# Tuning a minibinder against PTS sugar transporter subunit IIA

The target is subunit IIA of a PTS sugar transporter from an unclassified Bosea, possibly just one domain of the protein.

Target sequence: MNIATFLRAEDIALDLSAANKQAAIEAASELLCPGEDACRKAVLQALLAREQLGSTGLGRGVALPHARSNTLAAPRIALMRLEQSVDFGAADGDPVDLVLAVIWPAEAMDDFLGTLSKFCKMLREPRLLQGLRDVATPEEASELLRLTAEQTAGPDKARA

Starting binder: SVENMTDEEMNRTLMEALREERKRSGEPELSEEELYEIVLELRKFDPHDMKELVRYYLERKARQ

Predicted structure:
């Protein structure tokens, strides 16, 4: 999966206000399905249902809410930086200010495992997390994610 | 069925699936140890989705 294709500046919101985990997931569903009320409601329901099975907090202030939905033909991804951190129940006890939300087509999971693994690996990189906290625009965040994804995918250090 | 699989069987299924997905995506090969570490982390993070993925891959494999 090419992250630059699925996570463009319009899929990124910086300095979002959310009072709690549910409000953050609601905001994510709006970003994943902009102007699509039926999609948004189905995605919200799927993300909340998944969250009830266990926290999607990865630690270090990051959450990766994710779910499958039968209303989509292709994956959708959104990034949010929250103005104030919210409790996601992450194992390290840290509240979350970075949310990378992923919704996947329920009928086509062929690349879901590798994509989830890649995001988990990328979101462990302290330089990426600090960079996402420091960017001024969604365009800068998108470019940083694209560059990091290229480094994570390739073993060739000449590309880093 | 997936409900009767050992952890070892689930891990091997997910490791092979991850190897296959990376090969299809043109990503660098990972060692068996690296694949195992990733699978253990993902199963700890999301045991329900990993179980459903095992079901998905076994069903797909049976149709081929």

The target's site combines hydrophobic residues, including Leu58, Leu64, Phe112 and Leu113, with charged ones such as Arg50, Arg68, Asp110 and Asp111. The 64-residue binder has three helices, and each round mutates the running best, initially the starting design. All structures and binding outcomes here come from a predictive model, not from measurement.

## Round 1: Position 25

Mutating serine 25 to aspartate is expected to leave affinity about the same. In binder helix 1, serine only grazes the target's Asp111. Aspartate puts a like charge nearby, apparently tolerable at this fringe, and is not kept.

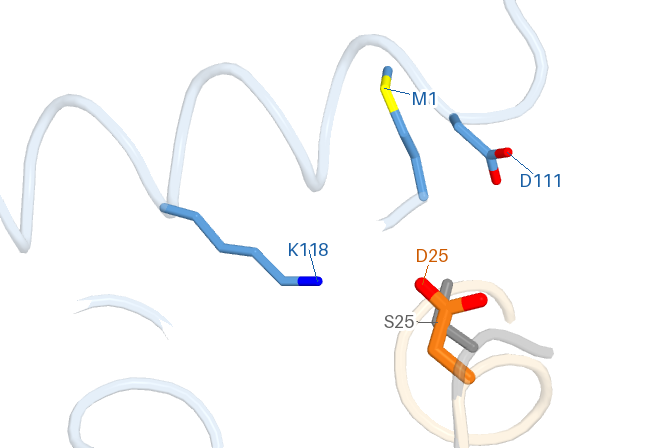
Serine 25 to aspartate near target Asp111 and Lys118, with the old side chain gray, the new one orange and target residues blue. Dashes in these pictures mark polar contacts in a single prediction; the discussion ignores those that don't recur across predictions.

## Round 2: Positions 24 and 45

Together, arginine 24 to lysine and phenylalanine 45 to threonine are expected to reduce affinity sharply. Arginine bonds to the target's Asp110 backbone and Asp111 side chain, whereas lysine holds no steady contact. Phenylalanine, in helix 2, nestles against target Thr56, Leu58, Leu64, His66 and Cys120; threonine offers only a backbone hydrogen bond to Arg50. Either loss could be responsible, and both mutations are dropped.

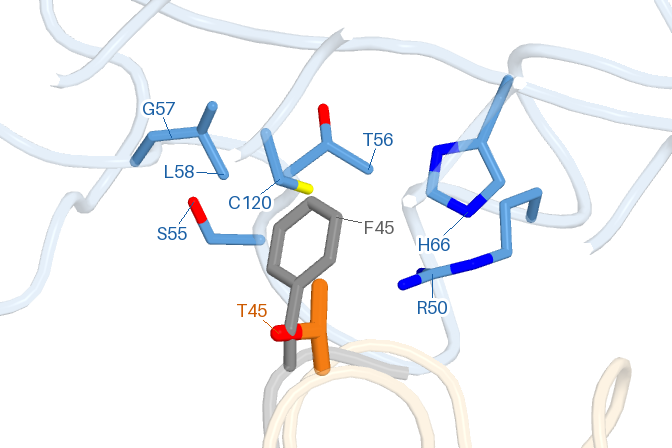
Phenylalanine 45 to threonine, with target Arg50, Thr56, Leu58, His66 and Cys120.

## Round 3: Position 25

Serine 25 to alanine is expected to enhance affinity, and this design becomes the running best. Alanine gives up serine's faint touch on target Asp111 and makes no lasting contact, so the interface does not explain the gain. Its preference for helices may steady helix 1.

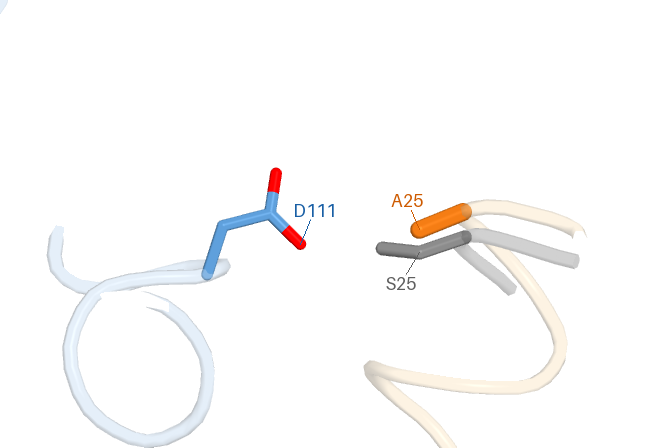
Serine 25 to alanine beside target Asp111.

## Round 4: Position 53

Changing leucine 53 to isoleucine is expected to enhance affinity and is carried forward. This helix 3 side chain keeps its contact with target Leu113 and trades Met109 for Phe112. Meanwhile, binder Asp49 gains a salt bridge to target Arg50 and a hydrogen bond to His66. The different branching may subtly reseat the helix.

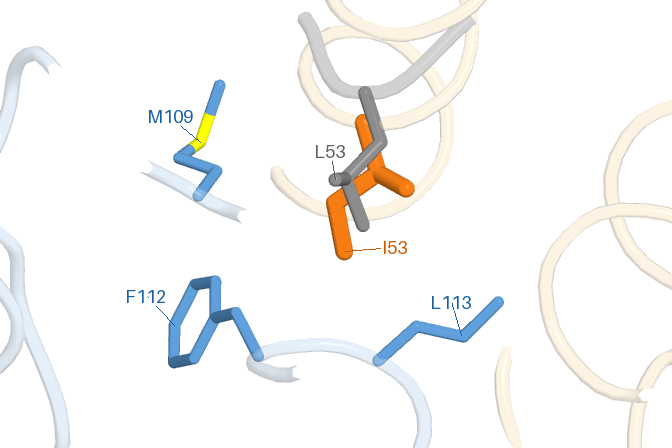
Leucine 53 to isoleucine among target Met109, Phe112 and Leu113.

## Round 5: Position 52

With glutamate 52 to tyrosine, little change in affinity is expected. Both rest against target Arg68, and the ring also reaches Met109 and Ala106, hydrogen bonding to the latter's backbone. However, binder Asp49 loses its salt bridge to target Arg50, so gains and losses may cancel. Glutamate stays.

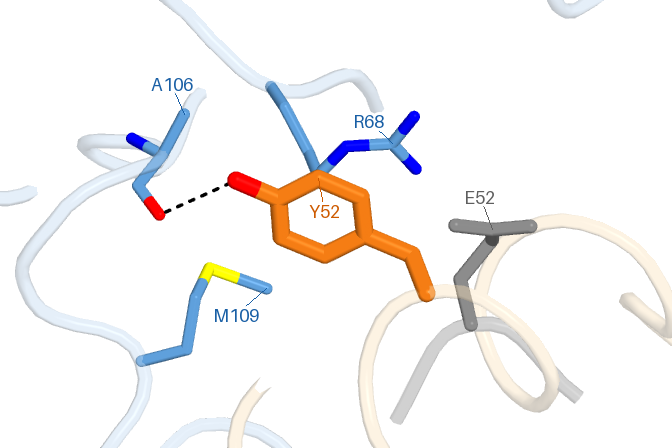
Glutamate 52 to tyrosine, with target Arg68, Ala106 and Met109.

## Round 6: Positions 14 and 56

Combining leucine 14 to arginine with tyrosine 56 to methionine is expected to reduce affinity greatly. Leucine, in helix 1, lies against target Leu113, which arginine hardly reaches. Tyrosine, in helix 3, covers target Ala108, Met109 and Asp110 and hydrogen bonds to Asp110; methionine, lacking the ring and hydroxyl, retains only Met109. The effects cannot be separated, and neither mutation is kept.

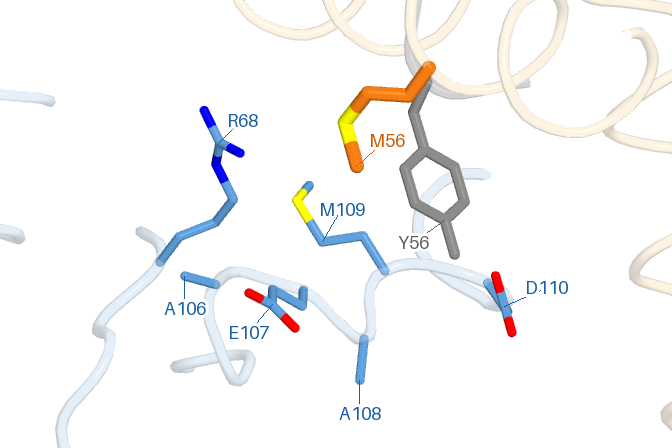
Tyrosine 56 to methionine beside target Arg68 and the stretch from Ala106 to Asp110.

## Round 7: Position 45

Phenylalanine 45 to lysine is expected to reduce affinity severely and is discarded. The ring's packing around target Leu58, Leu64 and Cys120 vanishes, lysine finds no stable partner, and the binder adopts a different pose. A charged side chain suits this largely nonpolar patch poorly, and the result suggests that phenylalanine anchors the binder.

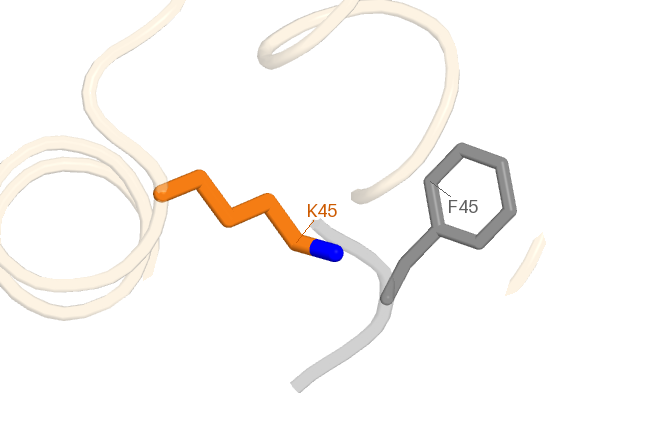
Phenylalanine 45 to lysine, with the old binder overlaid on the new pose and no target residue close enough to draw.

## Round 8: Position 34

No real shift in affinity is expected from glutamate 34 to phenylalanine. Glutamate, in helix 2, skims target Pro155 and Asp156, while the ring leans on Lys157. Packing against this possibly flexible tail seems to add little, so the running best stands.

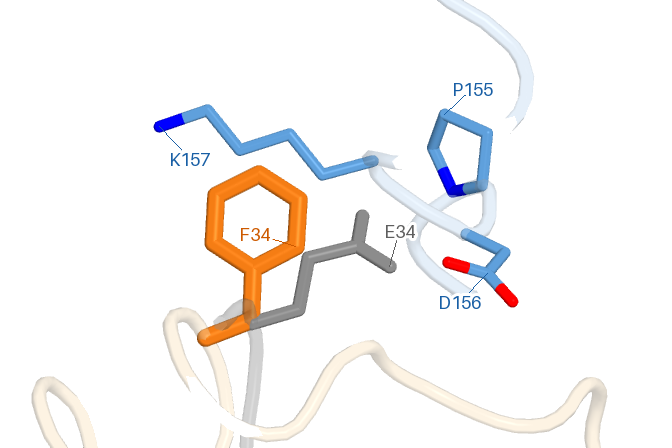
Glutamate 34 to phenylalanine near target Pro155, Asp156 and Lys157.

## Round 9: Positions 17 and 53

Alanine 17 to proline, paired with isoleucine 53 to phenylalanine, is expected to reduce affinity. Proline meets target Leu113 more fully than alanine, and phenylalanine adds Met109 to its contacts with Phe112 and Leu113. Yet binder Tyr56 stops packing against target Asp110. Proline may distort helix 1, or the ring may crowd its neighbors; the pair is set aside.

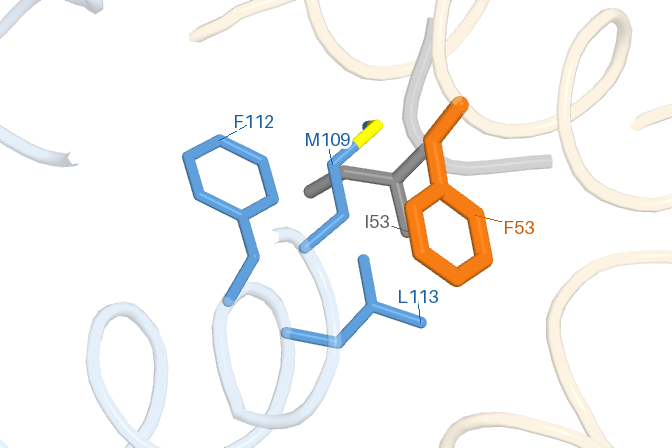
Isoleucine 53 to phenylalanine among target Met109, Phe112 and Leu113.

## Round 10: Position 14

A large reduction in affinity is expected for leucine 14 to phenylalanine. Both contact target Leu113, but binder Asp49 loses its bonds to target Arg50 and His66. The bulkier ring may disturb how the helices sit, suggesting that hydrophobicity alone is insufficient. Leucine is retained.

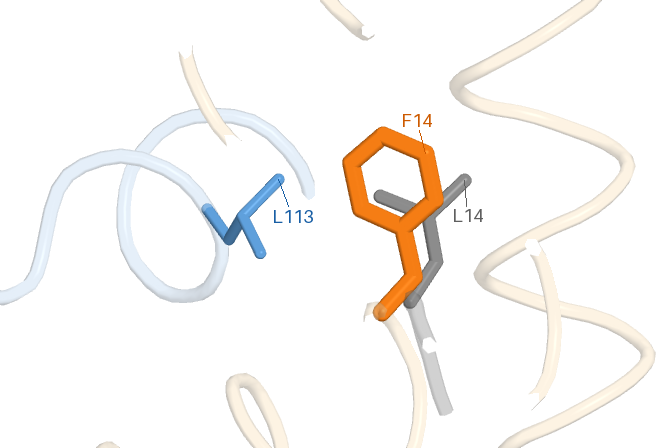
Leucine 14 to phenylalanine beside target Leu113.

## Round 11: Positions 41 and 42

Glutamate 41 to serine and leucine 42 to lysine are jointly expected to reduce affinity greatly. Originally, glutamate pairs with target Arg124 and leucine presses against Leu116, Ser117 and Cys120. The mutant cannot be placed reliably, so its contacts are unknown. Removing a salt bridge or putting charge on a packing surface could each hurt helix 2, and both mutations are dropped.

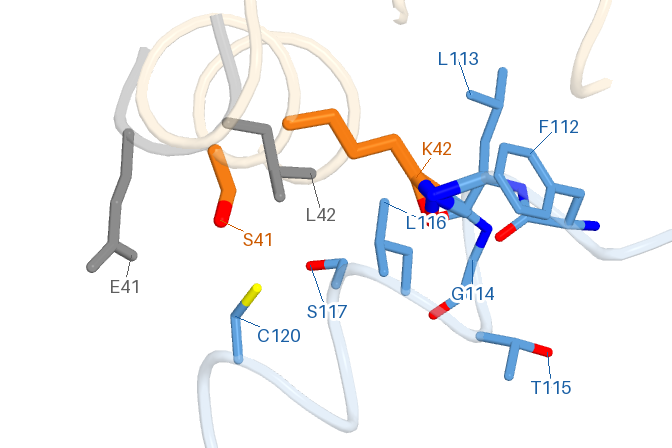
Leucine 42 to lysine and glutamate 41 to serine, with target Phe112 through Ser117 and Cys120.

## Round 12: Position 14

Leucine 14 to asparagine is expected to reduce affinity substantially and is not adopted. The polar side chain only brushes target Leu113, and binder Asp49 again loses its salt bridge to target Arg50. Alongside the phenylalanine and arginine variants, this suggests the position needs both leucine's shape and its nonpolar character.

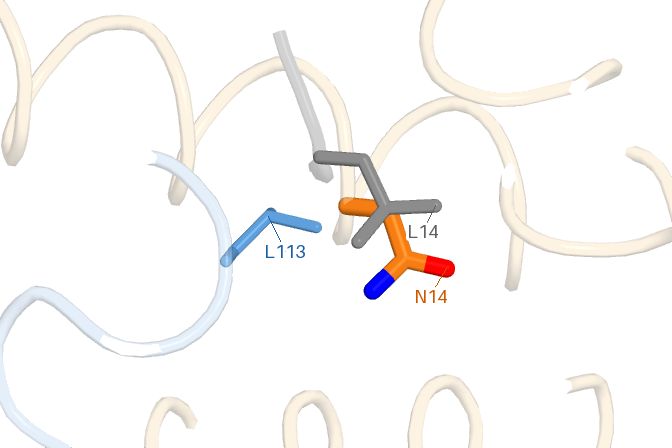
Leucine 14 to asparagine beside target Leu113.

## Round 13: Positions 21 and 56

Mutating glutamate 21 to glutamine and tyrosine 56 to glutamate is expected to reduce affinity steeply. Despite the like charge of target Asp111, Glu21 in helix 1 hydrogen bonds to the backbone of Asp111, Leu113 and Gly114; glutamine merely rests against Gly114. Glu56 keeps target Met109 but loses Ala108 and Asp110, whose charge may repel it. Either mutation could drive the decline, and neither is kept.

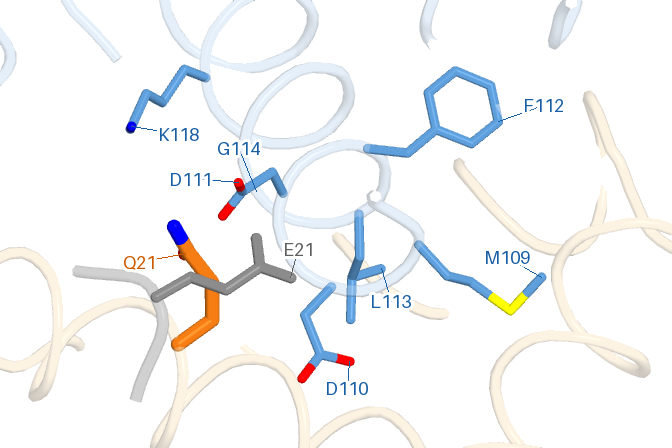
Glutamate 21 to glutamine, with target Met109 through Gly114 and Lys118.

## Round 14: Positions 46 and 60

Aspartate 46 to serine with arginine 60 to lysine is expected to enhance affinity, and both join the running best. In the loop before helix 3, aspartate forms a salt bridge with target Arg50 and a hydrogen bond with His66; serine just hydrogen bonds to Arg50. Lysine preserves arginine's salt bridge to target Asp110. These contacts do not explain the gain, and neither mutation can be credited alone.

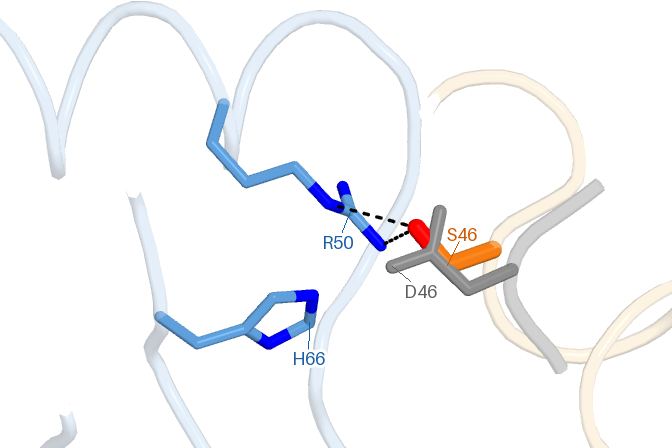
Aspartate 46 to serine near target Arg50 and His66.

## Round 15: Positions 17 and 34

Reduced affinity is expected when alanine 17 to glutamine accompanies glutamate 34 to arginine. Glutamine packs more closely than alanine against target Leu113, while arginine loses glutamate's light touch on Pro155. Binder Glu21 also loses its hydrogen bond to the backbone of target Asp111, although the cause of the decline is unclear. The running best is unchanged.

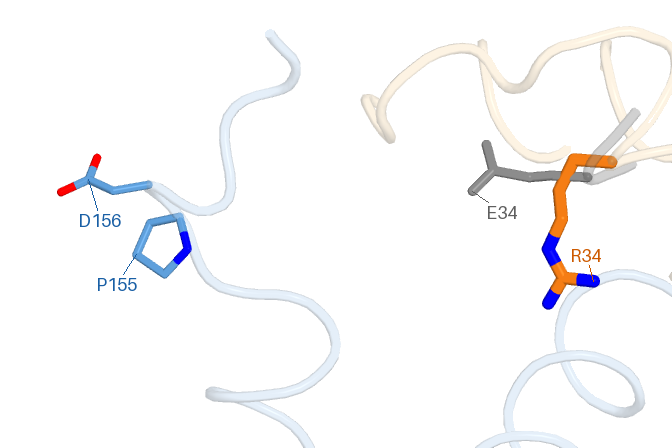
Glutamate 34 to arginine near target Pro155 and Asp156.

## Round 16: Position 53

Reverting isoleucine 53 to leucine is expected to leave affinity roughly unchanged. Leucine keeps target Phe112 and Leu113 and adds Met109, while binder Asp49 gains a salt bridge to target Arg68. Isoleucine stays, but its earlier advantage may depend on the surrounding sequence.

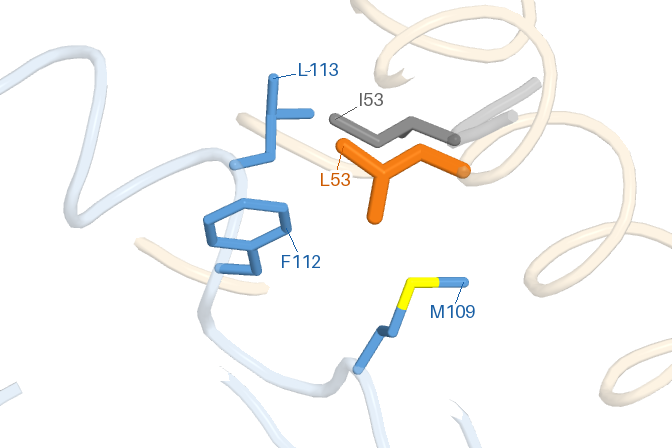
Isoleucine 53 to leucine among target Met109, Phe112 and Leu113.

## What the predictions favor

The best design overall carries serine 25 to alanine, aspartate 46 to serine, leucine 53 to isoleucine and arginine 60 to lysine. Its interface is confidently modelled, and its expected affinity is far above that of the start.

Final binder: SVENMTDEEMNRTLMEALREERKRAGEPELSEEELYEIVLELRKFSPHDMKEIVRYYLEKKARQ

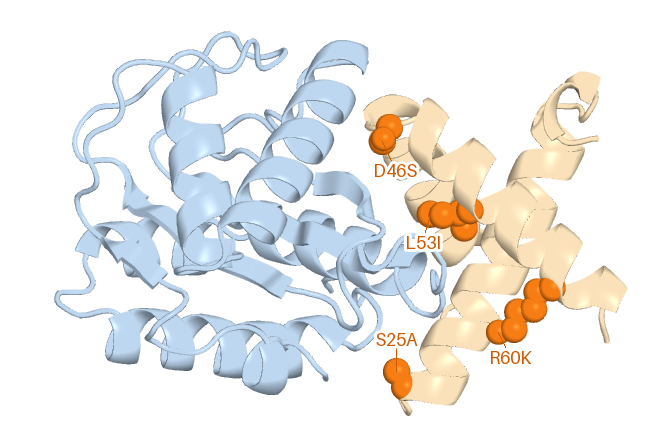
The final complex, with the target pale blue, the binder pale orange and side chains that differ from the start as orange spheres.

The predictions favor a well-fitted hydrophobic center: binder Phe45 against the target's Leu58 and Leu64 patch, Leu14 against target Leu113, and isoleucine or leucine at 53 against target Phe112 and Leu113. Binder Glu21, Arg24, Glu41, Leu42 and Tyr56 also look worth preserving, though each is tested only in a paired mutation.

Around that center, favored designs place binder Asp49 by target Arg50 and His66, a hydrogen-bonding residue at 46, a positive charge at 60 facing target Asp110, and alanine at 25. The predictions argue against polar or charged replacements at 14 and 45, extra bulk at 14, and assuming that more contacts mean tighter binding.